Engineer: The target is a DUF5340 domain-containing protein from Cyanophyceae.

Target sequence: MEPIPLPSPIHYELILQLLEKQTMTSVGNNQDLRNQVNQLIITLRKAASQQKRLEEACQVSSIVIDHRWSINHLPDKVDCS

Starting binder: SSEELALIILRNERKNMKAIARALKDVKKKAKSKKLKLIIKKIIKIVKKVIKEQKEAIKAVKKKMNQ

Predicted structure:
């Protein structure tokens, strides 16, 4: 059975990291923007959970998944000697 | 079928990511600092790549369903 392509979950992790670490810090004391960024974070966590549930359902049904990595997020800077 | 369930979930996920992109553009418009605007622009680029990957996934699932 040929694998179903899906976005890699690392895309969600990267977006969340940018929102929580860089964006929230940069918004500062603007309460309206902070609320909007919090809503984005919540929505993204729900989306990541939904994809994880899809992947679990695929495993139960013996459907193979191929995670796609298209953002060219650079590899580990650790050579792991 | 399993492909039909996957298609339903993928379409919903893509709709959610498109909504996130729109909300990010709104936050960017309201942002006062260049630093914040640049951070949000970077995030939007990543979100758009996820949306593109989801579109390709939907096409692939549809193709398998027709075979």
């Amino acid at each position: 059975m040929e694998p179903i392509p899906l976005p890699s979950p690392i895309h969600y992790e990267l977006i969340l990291q940018l929102l929580e670490k860089q964006t929230m810090t940069s918004v500062g004391n603007n309460q309206d923007l902070r609320n909007q960024v919090n809503q984005l974070i919540i929505t993204l966590r729900k989306a990541a959970s939904q994809q994880k549930r899809l992947e679990e359902a695929c495993q139960v049904s013996s459907i193979v998944i191929d995670h796609r990595w298209s953002i060219n997020h650079l590899p580990d800077k650790v050579d792991c000697s | 079928s399993s492909e039909e369930l996957a298609l339903i979930i993928l379409r919903n996920e893509r709709k959610n990511m498109k909504a996130i992109a729109r909300a990010l553009k709104d936050v960017k418009k309201k942002a006062k600092s260049k630093k914040l605007k640049l951070i949000i622009k970077k995030i939007i680029k990543i979100v758009k790549k996820v949306i593109k990957e989801q579109k390709e996934a939907i096409k692939a699932v549809k193709k398998k369903m027709n075979q």

Analyst: All structures and binding effects here are computed, and none has been checked by experiment.

Engineer: The first step is A31->F/L36->S/V47->F in the binder. Loop residue A31 grazes target L33, while on helix 2, L36 rests against target T23, S26 and V27, and V47 brushes target I15. What happens?

Analyst: Predicted binding is greatly reduced, and the binder cannot be placed reliably. Serine may surrender a needed nonpolar contact, or the rings may crowd their neighbors, but the effects cannot be separated.

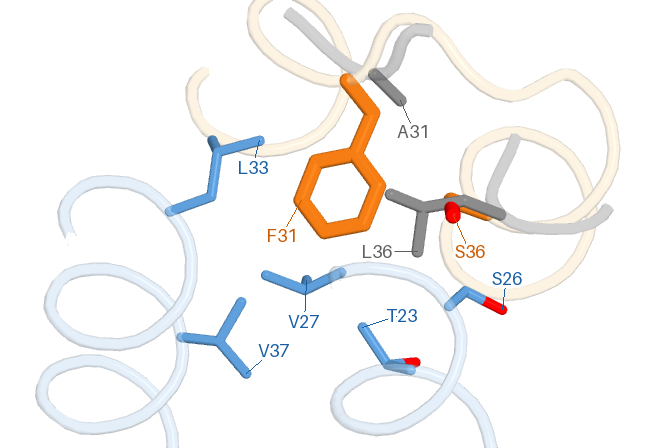
A31->F and L36->S near target T23, S26, V27 and L33, with old side chains gray, new ones orange and target residues blue. Dashes in these pictures mark polar contacts in a single prediction; the text counts only contacts that most of the models share.

Engineer: What about I43->T? This helix 2 isoleucine sits against target L18 and L19.

Analyst: It underperforms badly in silico, leaving no dependable binding arrangement. Threonine is shorter and carries a hydroxyl, probably a poor match for these leucines.

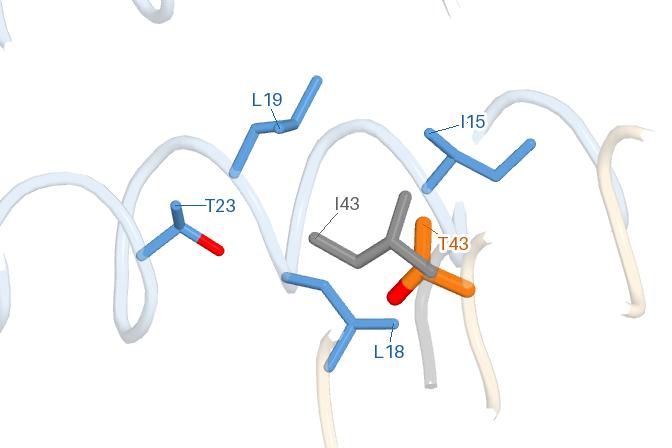
I43->T beside target I15, L18 and L19.

Engineer: And I39->A, one turn earlier, where isoleucine meets target Q22 and T23?

Analyst: Predicted binding falls sharply, and the binder's position becomes uncertain. Even polar residues offer carbon surfaces to pack against, and alanine is likely too short to reach them.

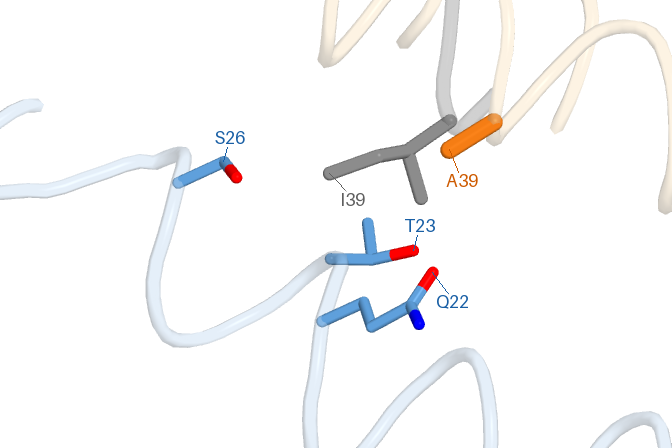
I39->A beside target Q22, T23 and S26.

Engineer: On helix 1, E13 lies against target A47 and Q50. How does E13->M fare?

Analyst: It outperforms the starting design in silico and becomes the parent, the design that further substitutions build on. M13 contacts target Q50 and Q51. Binder N16, M17 and V50 gain contacts with target T43, A47 and Y12, respectively, although binder N12 loses its hydrogen bond to target Q50. A flexible, uncharged chain plausibly suits this spot because it avoids the cost of partly burying a carboxylate.

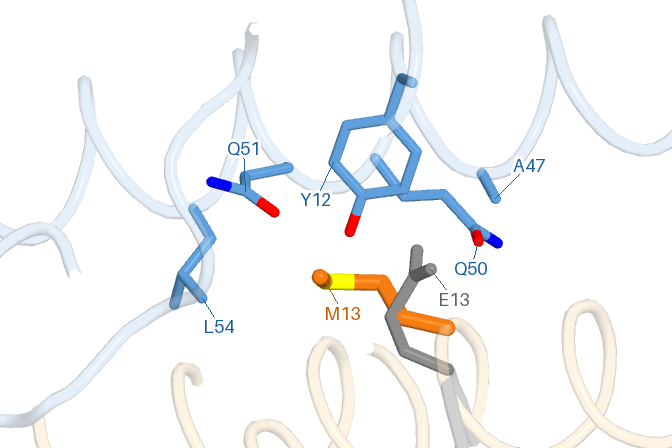
E13->M among target Y12, A47, Q50 and Q51.

Engineer: What does L5->I do? The leucine, early in helix 1, only skims target A57.

Analyst: Predicted binding is essentially unchanged, so the parent stays. The isoleucine makes no lasting contact with the target, suggesting a peripheral position.

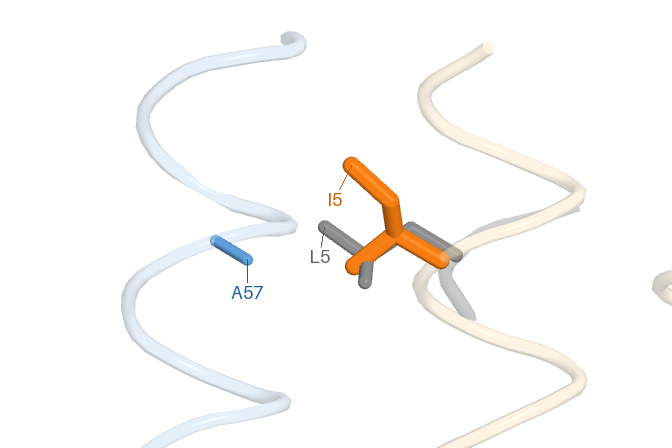
L5->I near target A57.

Engineer: How about I20->L, where helix 1 meets target L40, T43 and L44?

Analyst: It performs about like the parent in silico and is not kept. Leucine reaches the same residues, though some neighboring contacts shift. This patch apparently accepts either shape of a medium-sized hydrophobic side chain.

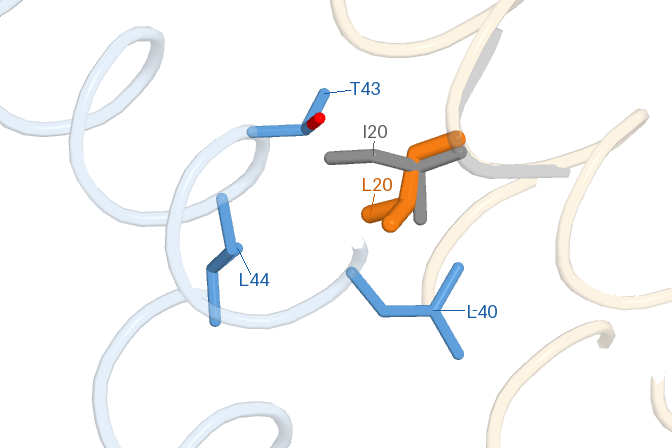
I20->L against target L40, T43 and L44.

Engineer: Next is M13->E/V27->I/I40->L. M13 contacts target Q50 and Q51, V27 on helix 1 contacts target Q36, and I40 on helix 2 grazes target T23.

Analyst: This set underperforms the parent by a wide margin in silico. E13 contacts target A47 and hydrogen-bonds to target Y12, I27 spreads across target L33, Q36 and L40, and L40 in the binder remains marginal. Binder D26 and K30 lose their hydrogen bonds to target Q36. Restoring glutamate probably undoes the earlier gain, but the other substitutions may share responsibility.

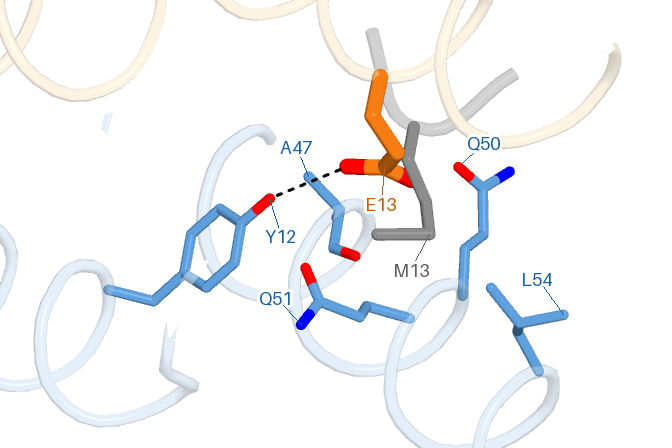
M13->E among target Y12, A47, Q50 and Q51.

Engineer: Then L24->F/V47->I/A57->D? L24 on helix 1 leans on target L40. On helix 2, V47 lightly touches target I15, and A57 skims target I4, P5 and L6.

Analyst: Predicted binding is much reduced, with no trustworthy placement of the binder. Extra bulk or a charge beside the target's nonpolar strand could be responsible, but no substitution is isolated.

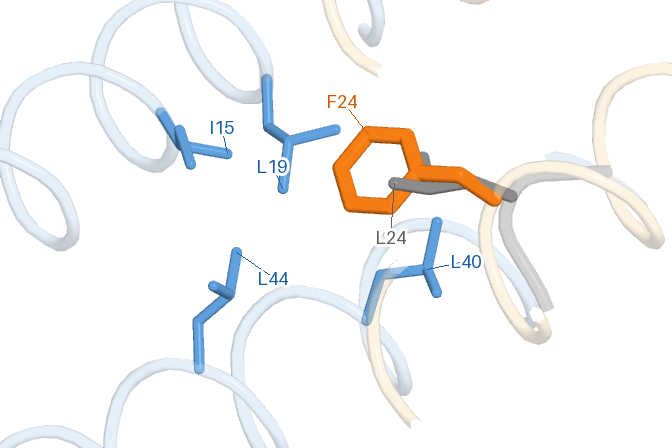
L24->F near target I15, L19, L40 and L44.

Engineer: A6, on helix 1, makes only glancing contact with target L54. What comes of A6->F?

Analyst: The result is level with the parent in silico, so alanine stays. The ring reaches target I4, L54, A57, C58 and I63, while binder I46 loses touch with target I71. The contacts do not explain why the added packing brings no gain.

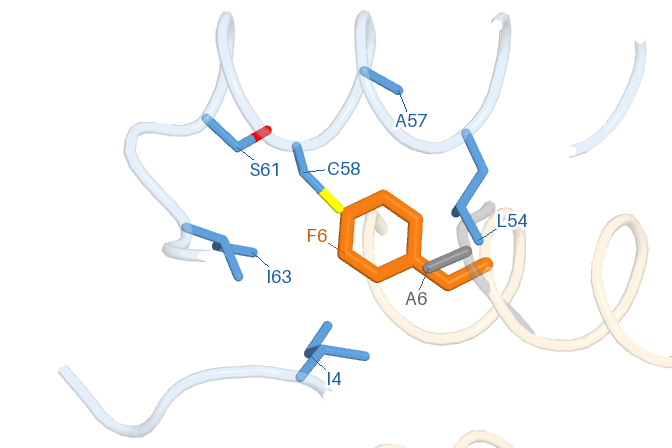
A6->F among target I4, L54, A57, C58 and I63.

Engineer: And K64->Y, near the end of helix 2? The lysine contacts target M1 and hydrogen-bonds to the backbone of target E2.

Analyst: Predicted binding drops steeply. Tyrosine keeps the M1 contact but not the hydrogen bond. That loss, or an awkward fit for the rigid ring, may contribute, though the contacts hardly account for so large an effect.

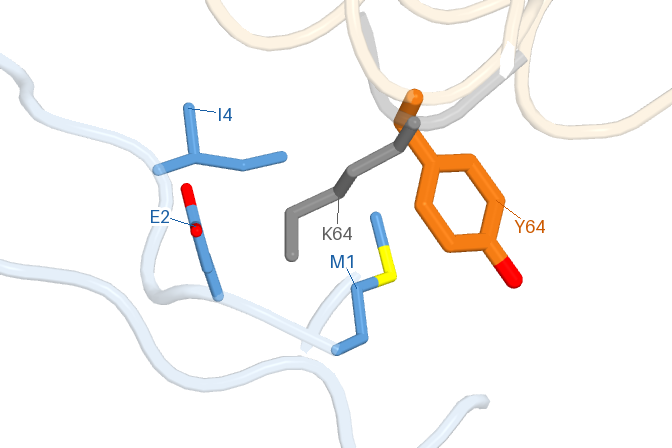
K64->Y beside target M1, E2 and I4.

Engineer: What about M17->P? This methionine, midway along helix 1, touches target Y12, L44 and A47.

Analyst: It heavily underperforms in silico. Proline holds no persistent target contact, and binder I9 loses its contact with target Q50. Lacking a backbone amide hydrogen, proline probably distorts the helix as well as removing the packing.

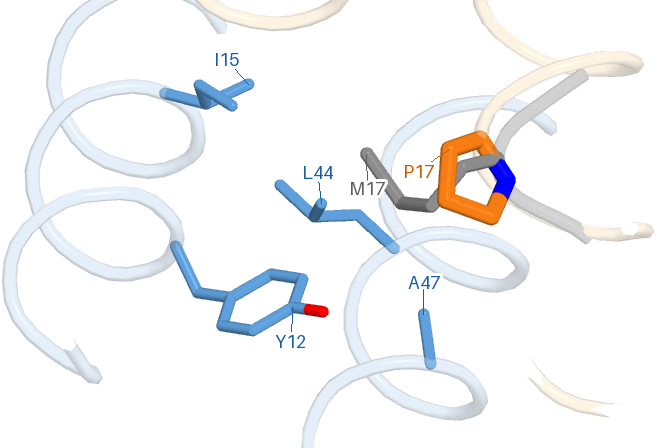
M17->P near target Y12, L44 and A47.

Engineer: On helix 2, K49 rests on target S70 and hydrogen-bonds to its backbone. How does K49->F do?

Analyst: Predicted binding is improved, and this becomes the parent. The ring lies against target H11, R68, W69 and S70. Its broad face likely suits these aromatic and long side chains, outweighing the lost hydrogen bond and the lost contacts of binder I46 with target I71 and binder V50 with target H11.

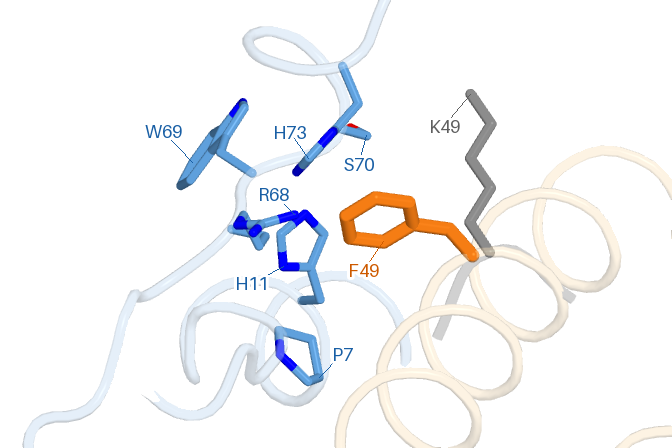
K49->F among target H11, R68, W69 and S70.

Engineer: Now N12->G/E53->T/A60->V. N12 on helix 1 brushes target Q50. On helix 2, E53 contacts target P7 and forms a salt bridge with target R68, while A60 grazes target P5.

Analyst: The combination outperforms the parent in silico and replaces it. G12 stays marginal, T53 contacts target P5, L6, P7 and R68, and V60 contacts target E2, I4 and P5. Binder E56 takes over the salt bridge, and binder A57 settles onto target P5. Compact branched side chains may fit this strand more closely, but no single substitution can be credited.

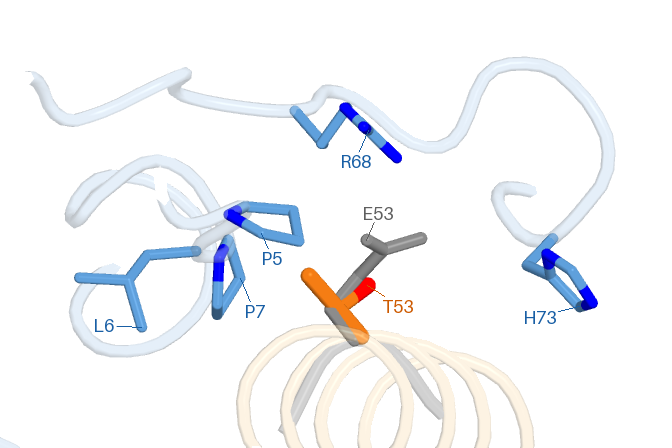
E53->T beside target P5, L6, P7 and R68.

Engineer: In this parent, K64 touches only target M1. What does K64->L give?

Analyst: There is no appreciable change in predicted binding, and lysine stays. Leucine just grazes target M1 and E2, and binder E3 loses contact with target M1. With the backbone hydrogen bond already absent, there may be little to lose. The contrast with tyrosine could reflect either shape or the different parent.

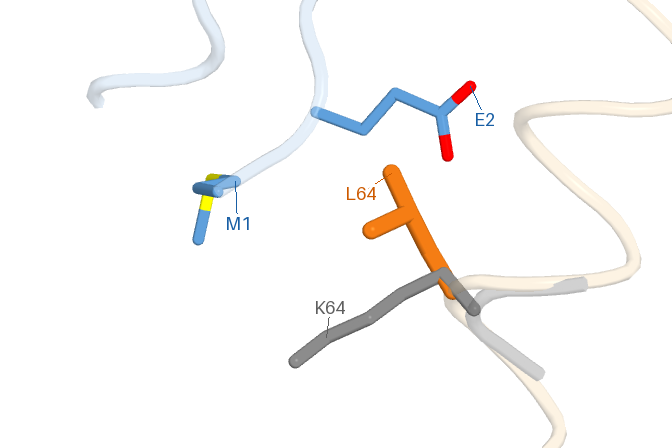
K64->L near target M1 and E2.

Engineer: And M17->L, with methionine now against target L44 and A47?

Analyst: It matches the parent in silico and is not carried forward. Leucine retains only the A47 contact. Since leucine favors helices, this suggests that proline's penalty comes largely from the backbone.

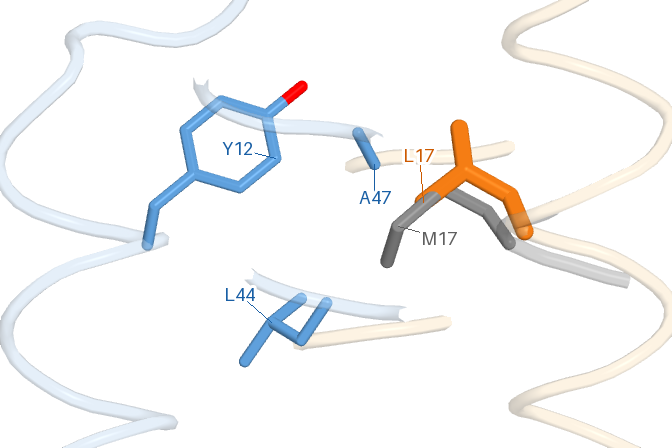
M17->L near target Y12, L44 and A47.

Engineer: What about D26->K/K30->H/I46->F? On helix 1, D26 and K30 hydrogen-bond to target Q36, and K30 also touches target L33. On helix 2, I46 contacts target H11, L14 and I15.

Analyst: Predicted binding holds about steady, so the parent remains. K26 and H30 make no sustained target contact, while F46 lies against target I15, L18 and H73. The hydrogen bonds may be dispensable, or the ring may offset their loss.

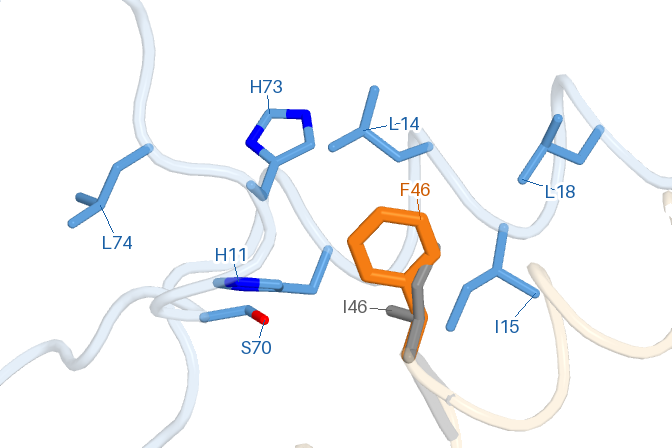
I46->F among target H11, L14, I15, L18 and H73.

Engineer: Which design is best overall?

Analyst: The one carrying N12->G/E13->M/K49->F/E53->T/A60->V. It far outperforms the starting design in silico, with a confidently modeled interface.

Final binder: SSEELALIILRGMRKNMKAIARALKDVKKKAKSKKLKLIIKKIIKIVKFVIKTQKEAIKVVKKKMNQ

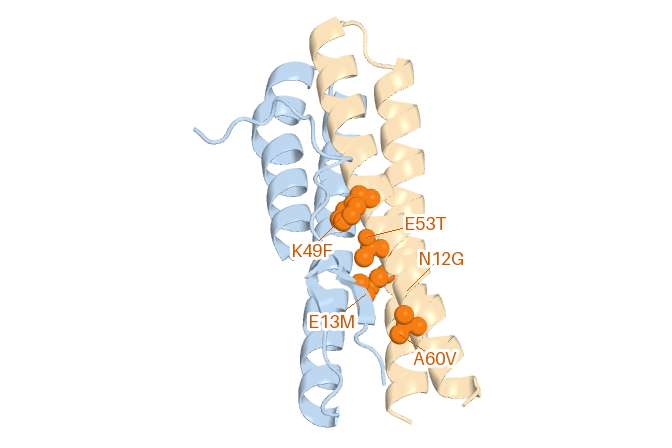
The final complex, with the target pale blue, the binder pale orange and side chains that differ from the start as orange spheres.

Engineer: So what does this target want from a binder?

Analyst: The predictions favor two intact helices with largely nonpolar contact faces. On helix 2, binder I39 and I43 supply hydrophobic bulk against target L18, L19, Q22 and T23, with binder L36 extending that surface. Position 49 favors an aromatic ring near target H11 and W69. Binder T53 and V60 fit along the target's N-terminal strand, though their support comes only from a combined step.

On helix 1, the predictions prefer methionine to glutamate at 13, beside target Q50 and Q51. Methionine or leucine serves at 17, and isoleucine or leucine at 20, facing the target's L40 to A47 stretch. They argue against alanine at 39, threonine at 43, proline at 17 and tyrosine at 64, and against assuming that more contacts alone mean tighter predicted binding.